Our target was an HTH gntR-type domain-containing protein.

Its sequence: MNEILKQDKSIYLQISEMIENDILRNVLLEEEKVPSTNELAKFLKINPATAAKGINLLVEAGILYKKRGIGMFVAQGAKKAVKTKRKNAFYENYIKSLLTEAASLGIAEEELIEMIRGKF

The starting minibinder: SEAERKQKFEQEKAALRQKVRENENKIDQAKRKIRKILVDGDDSKGAEKTIKENLKIIKKGEAAVKKYPAMVEQLIDDHNAQ

Folding the sequences together gives this model.
Amino acid sequence: MNEILKQDKSIYLQISEMIENDILRNVLLEEEKVPSTNELAKFLKINPATAAKGINLLVEAGILYKKRGIGMFVAQGAKKAVKTKRKNAFYENYIKSLLTEAASLGIAEEELIEMIRGKF
Amino acid sequence: SEAERKQKFEQEKAALRQKVRENENKIDQAKRKIRKILVDGDDSKGAEKTIKENLKIIKKGEAAVKKYPAMVEQLIDDHNAQ
């Protein structure tokens, strides 16, 4: 039972990422209604508090907003905000490590580019 | 000629990318259908069946997209073996 912080953190982050992915891919459009916390919890078969936690991260970040008594909606400008966040994280989590390892192996920039293009 | 080999190789890579894009579109469409059911609050047996069908489409499409890097590697290997 007590990997709760790890489970809770992982699950609610996955929920926020799922919604962000849907925004990036135009599955959810700006100003469009998103499923309620209860509908998401029922669909994913998870605790409603966990679903709420994941959704609230997006509300706090301004990606989603509440219309009182109506529901939750994708904020205007949300797609651009998610793109910027993911692009920065992509560099920090992947490109930075890639460049560090390439430097230690003596892989030149041109060779690295060719690996990506598949010309080897 | 070497120019013709390279053009054909690039065309084959583009075809693989197109297949990936087609599978991604199927995934997106299936997600939209599920999303609409959830937003509408439709708990009917028909809605439940539609969700299950579209979850299968998503899973199949994701499996197909996951194969793309290996298909590119095989294409590169075949090209370089000539």

All structures and binding effects here were inferred by computation rather than observed.

We began with Phe9Lys and Glu24Asp, both in the binder's first helix. Phe9 had no lasting contact with the target, while Glu24 lay against target Arg25 and formed a salt bridge with it. This variant was predicted to be a far weaker binder than the start, which remained the working design. It could not be placed reliably on the target. The shorter aspartate may have reached Arg25 poorly, though either mutation could have been responsible.

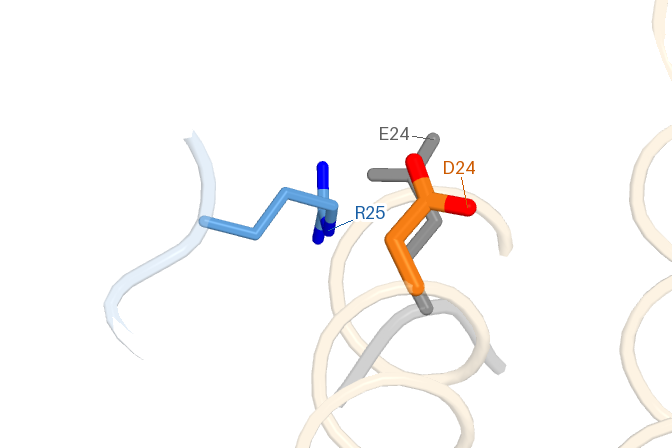
Glu24Asp overlaid on the earlier pose by target Arg25, with the old side chain gray, the new one orange and the target blue. In every panel, a dashed line is a polar contact in that particular model; the text goes by what most predictions agree on, which may be fewer bonds.

Next came Arg17Lys and Asp28Lys, on the same helix. Arg17 had no regular partner; Asp28 touched target Val27 and paired with target Arg25. Carrying both, the binder was severely impaired in modelled binding. No dependable pose emerged, and one possible reason is repulsion between the new Lys28 and target Arg25.

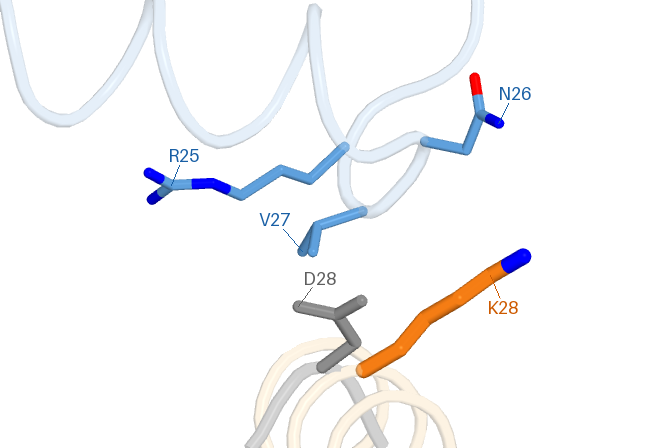
Asp28Lys beside target Arg25, Asn26 and Val27.

Arg35Lys changed a first-helix residue that formed a salt bridge with target Asp22 and rested on target Leu28 and Pro35. With it, the binder was expected to bind far less tightly, and its placement became uncertain. Lysine keeps the charge, so arginine's reach or flat, hydrogen-bonding tip probably mattered.

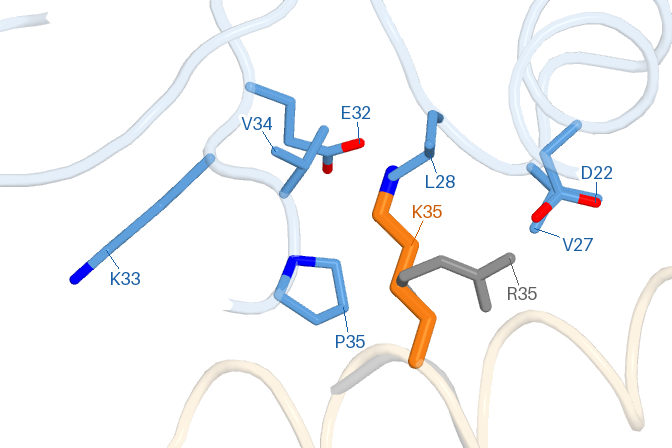
Arg35Lys overlaid on the earlier pose near target Asp22, Leu28 and Pro35.

Arg35Lys then appeared with Lys13Leu, at a first-helix position that only grazed target Arg117. This variant was computed to be much weaker than the working design. It had no convincing pose, and the change at 35 had already been enough to do that alone.

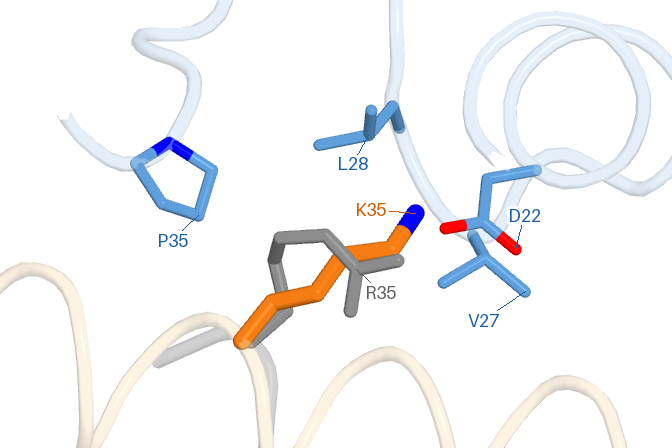
Arg35Lys superimposed on the earlier pose by target Asp22, Val27, Leu28 and Pro35.

Glu24Tyr and Asp43Leu replaced two binder acids. Glu24 paired with target Arg25, and Asp43, in the loop between the helices, paired with target Lys42 while sitting near the like-charged target Glu39. Carrying these, the binder was greatly impaired in predicted binding and found no clear position. Losing the salt bridges may have outweighed any relief from repulsion.

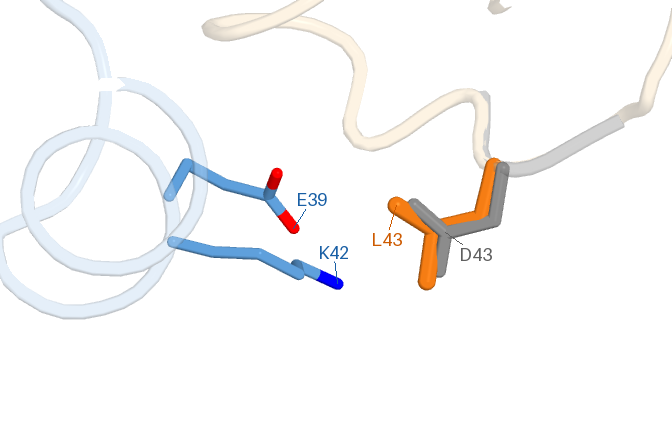
Asp43Leu overlaid on the earlier pose near target Glu39 and Lys42.

Asp28Val came with Glu62Gln. Asp28, remember, touched target Arg25 and Val27; Glu62, in the second helix, had no consistent contact. With these mutations, the binder was expected to bind far more tightly, and it became the working design. Val28 lay against target Val27, giving up the salt bridge. Binder Arg32 moved its hydrogen bond from the backbone of target Asn26 to that of Val27, touched target Leu29 and paired with target Glu32. Meanwhile, binder Glu24 and Ile51 lost their packing against target Arg25 and Phe43, respectively. A nonpolar neighbour plausibly suited Val27 better, although the two mutations were never separated.

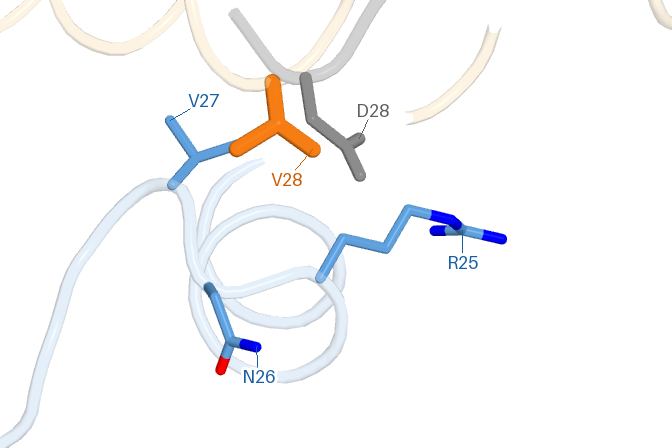
Asp28Val beside target Arg25, Asn26 and Val27.

On that background came Lys31Thr and Val39Asp, both in the first helix. Lys31 leaned on target Val27, and Val39 on the target loop at Lys33, Val34 and Pro35. The variant was predicted to be a far weaker binder, with no trustworthy pose. Burying a charge against that loop could have been costly, as could shortening residue 31.

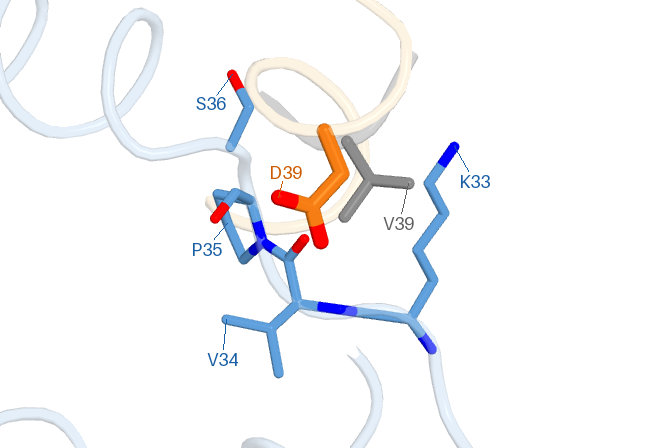
Val39Asp overlaid on the earlier pose by target Lys33, Val34 and Pro35.

Arg32His and Gly41His followed. Binder Arg32 engaged target Val27, Leu29 and Glu32, while Gly41, in the binder's loop, just brushed target Glu39. Carrying the histidines, the binder was heavily impaired in computed binding and could not be positioned with confidence. Histidine, shorter and mostly neutral, probably could not replace arginine, though the loop may also have needed glycine's flexibility.

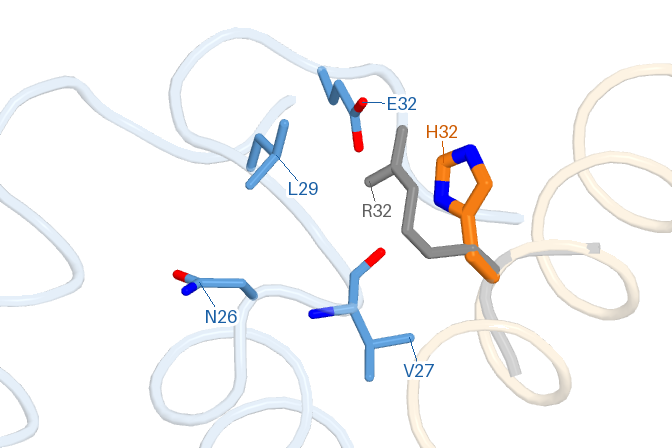
Arg32His overlaid on the earlier pose near target Val27, Leu29 and Glu32.

Arg35Lys returned on this working design, where the arginine still met target Asp22, Leu28 and Pro35. With it, the binder was expected to bind less tightly. The lysine kept the packing but formed its salt bridge with target Glu32 instead, which suggested that the link to Asp22 was worth more than just any ion pair.

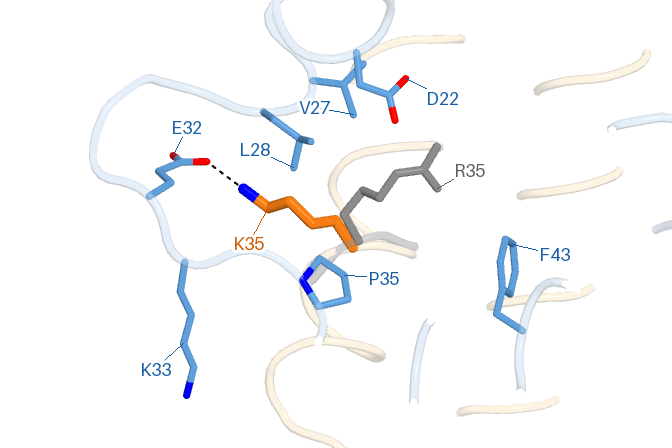
Arg35Lys among target Asp22, Leu28, Glu32 and Pro35.

Val28Glu and Val39Tyr changed the binder valines facing target Val27 and the target's Lys33 to Pro35 stretch, respectively. This variant was modelled as a much weaker binder, and its pose was unresolved. An acid beside Val27 and a bulky ring against the loop were both plausible causes.

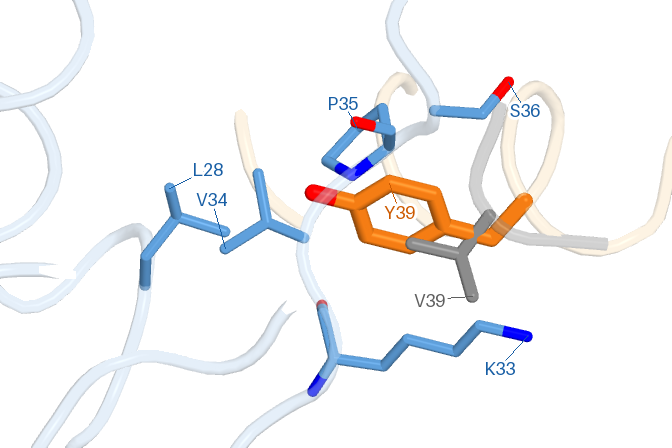
Val39Tyr overlaid on the earlier pose near target Lys33, Val34 and Pro35.

Val39Phe altered that same loop contact on its own. Carrying it, the binder was sharply impaired in predicted binding, with no settled placement. Phenylalanine is hydrophobic too, so the likely problem was size or shape: the site seemed to leave little room beyond a valine.

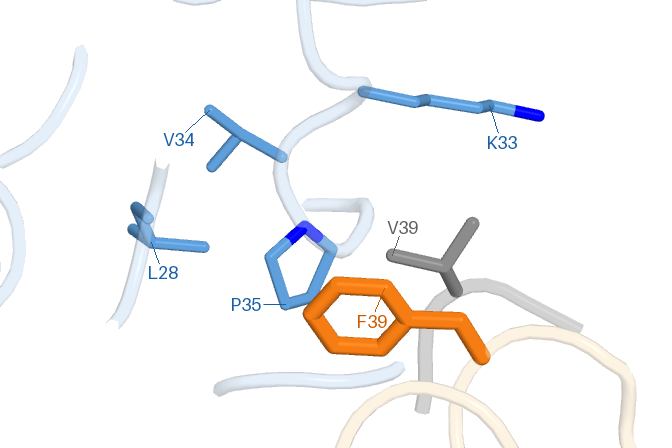
Val39Phe beside target Leu28, Lys33, Val34 and Pro35.

Arg35Pro and Val39Thr replaced two binder residues that shared target Pro35, the arginine also holding target Asp22. With them, the binder was expected to bind far less tightly. No reliable complex was found. Proline tends to disrupt helices and cannot hydrogen-bond to Asp22, so this variant told us little about threonine itself.

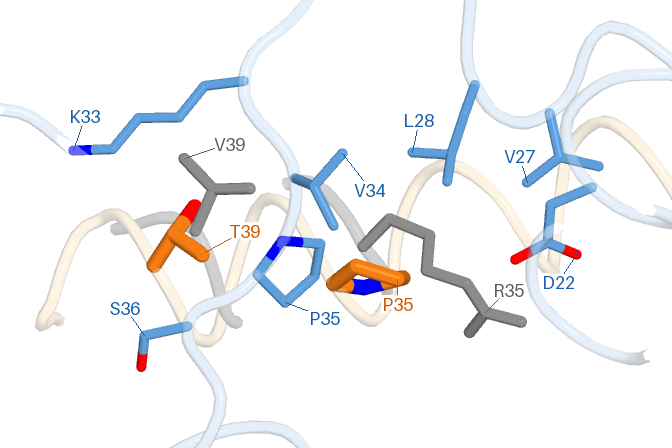
Arg35Pro and Val39Thr overlaid on the earlier pose near target Asp22, Leu28 and Pro35.

Then came Arg32Leu and Val72Trp. Arg32 bonded to target Glu32 and the backbone of target Val27; Val72, in the second helix, lightly met target Gly118 and Lys119. The variant was computed to be a far weaker binder and lacked a credible pose. Leucine can make neither polar bond, which may explain the loss, but tryptophan's bulk could have contributed.

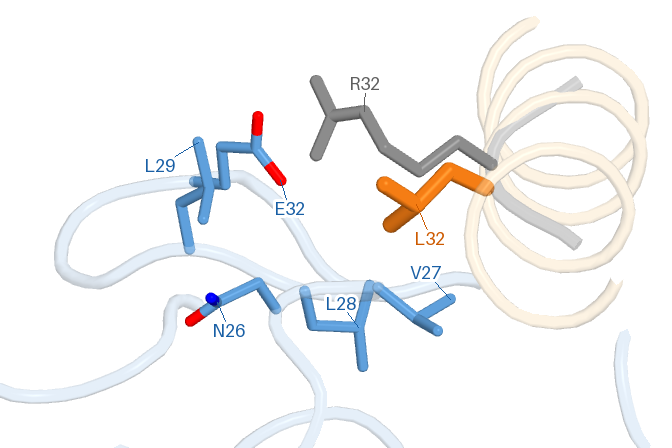
Arg32Leu overlaid on the earlier pose by target Val27, Leu29 and Glu32.

Leu38Arg changed a residue late in the first helix that nestled against target Pro35 and Phe43. Carrying it, the binder was strongly impaired in modelled binding, and its position was uncertain. That nonpolar patch probably offered a long, charged side chain nothing in return for shedding water.

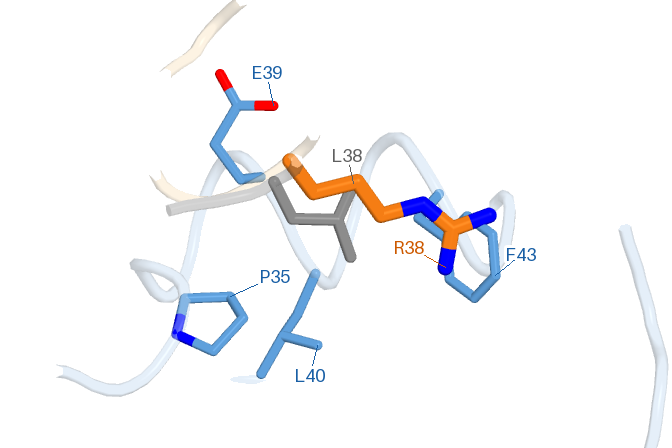
Leu38Arg overlaid on the earlier pose near target Pro35 and Phe43.

Glu2Asn came with Arg35Tyr. Glu2, at the start of the binder, had no persistent contact, while Arg35 met target Asp22, Leu28 and Pro35. With this pair, the binder was expected to bind more tightly, and it became the working design. Tyr35 hydrogen-bonded to target Asp22 and packed against it and against target Val27, Leu28 and Pro35, while binder Arg32 let go of target Leu29. Tyrosine was not tested alone, but its ring and hydroxyl offered a likely explanation: this position seemed to need broad packing and a bond to Asp22 more than a positive charge.

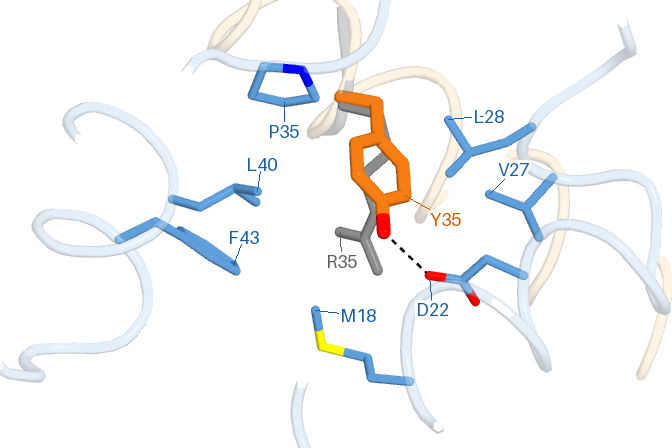
Arg35Tyr among target Asp22, Val27, Leu28 and Pro35.

Lys6Glu and Ala63Lys changed one residue in each helix, neither in regular contact with the target. This variant was predicted to be about the same as the working design in binding, and was not kept. The new side chains also stayed clear of the target, presumably why their charges mattered little.

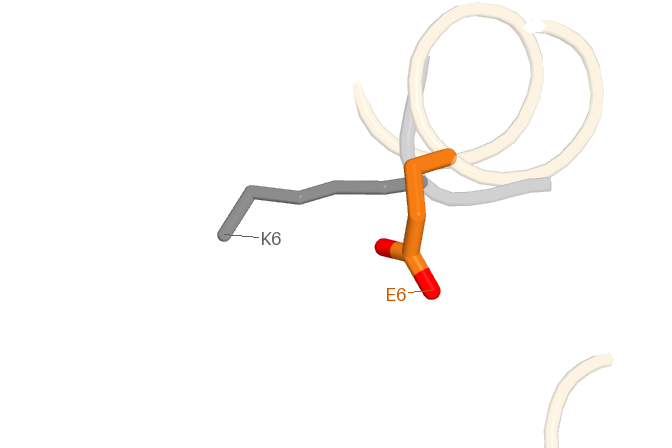
Lys6Glu, with no target residue near enough to draw.

Glu10Gln and Ala64Lys likewise replaced residues without target partners in the first and second helices. Carrying them, the binder was essentially unchanged in computed binding, and the working design stood. Neither gained a partner, consistent with tolerant positions outside the interface.

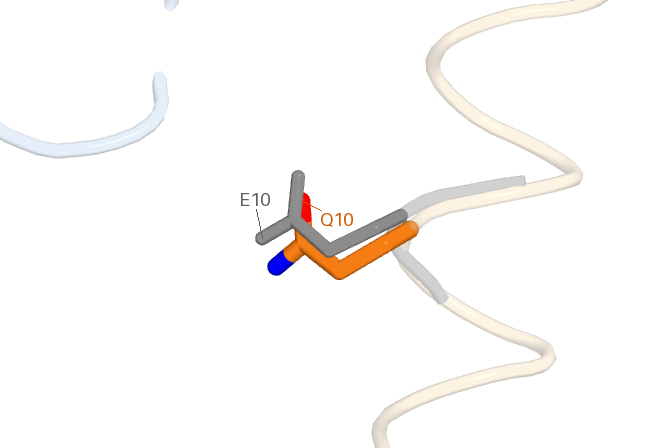
Glu10Gln, with no target residue within drawing range.

Pro69Arg changed a second-helix residue that had no stable target contact. With it, the binder was expected to bind more tightly, and the mutation joined the working design. Arg69 made no lasting contact either. Farther along, however, binder Asp77 gained a salt bridge to target Lys119 as binder Glu73 lost its hold on that lysine, and binder Asn80 gained a hydrogen bond to the backbone of target Gly118. The effect looked indirect: removing proline may have let the helix settle differently.

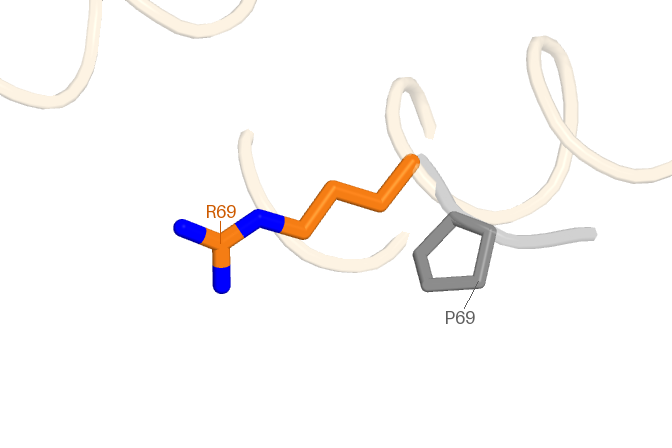
Pro69Arg, with the old binder overlaid on the new pose and no target residue close enough to show.

Lys31Ile and Ile76Gln involved both helices. Lys31 paired with target Asp22 and touched target Val27, near the like-charged target Arg25, while Ile76 rested on target Lys119. This variant was predicted to be a far weaker binder than the working design, with no dependable pose. The lost salt bridge, poorer packing at 76, or both could have been responsible.

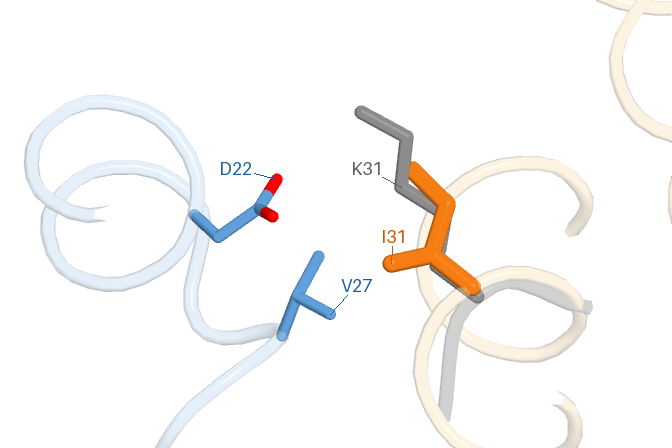
Lys31Ile overlaid on the earlier pose by target Asp22 and Val27.

The best design overall therefore carried Glu2Asn, Asp28Val, Arg35Tyr, Glu62Gln and Pro69Arg. It had a confidently modelled interface and was predicted to bind far better than the start.

Its sequence: SNAERKQKFEQEKAALRQKVRENENKIVQAKRKIYKILVDGDDSKGAEKTIKENLKIIKKGQAAVKKYRAMVEQLIDDHNAQ

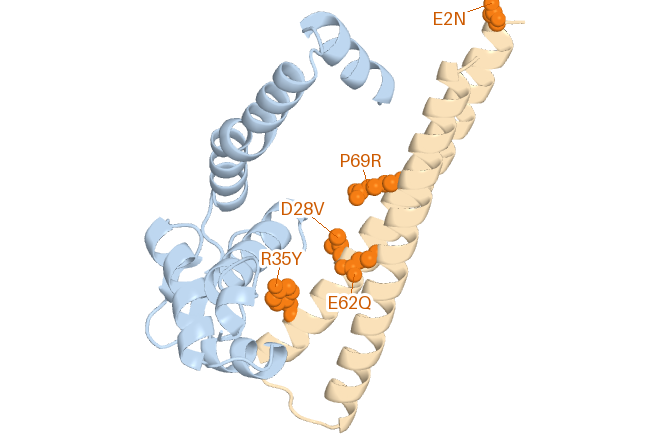
The final complex, with the target pale blue, the binder pale orange and the mutated side chains as orange spheres.

So what did this target want? The predictions favored a first helix with compact nonpolar side chains: valine at 28 against target Val27, leucine at 38 against target Pro35 and Phe43, and valine at 39 against the target's Lys33 to Pro35 loop. Binder Ile34 and Ile51 also covered Phe43, though neither was varied. At 35, they favored a long, flat side chain able to bond to target Asp22, with tyrosine in the best design.

Around that core, the favored design kept binder Lys31, Arg32 and Asp43 paired with target Asp22, Glu32 and Lys42, respectively, although none was tested alone. Its second helix did better with arginine than proline at 69, and met target Gly118 and Lys119 through Ile76, Asp77 and Asn80.

The predictions argued most directly against lysine at 35, arginine at 38 and a large ring at 39. Less certainly, because those mutations came in pairs, they also discouraged charge at 28 or 39, proline at 35, and giving up the polar bonds of binder Arg32.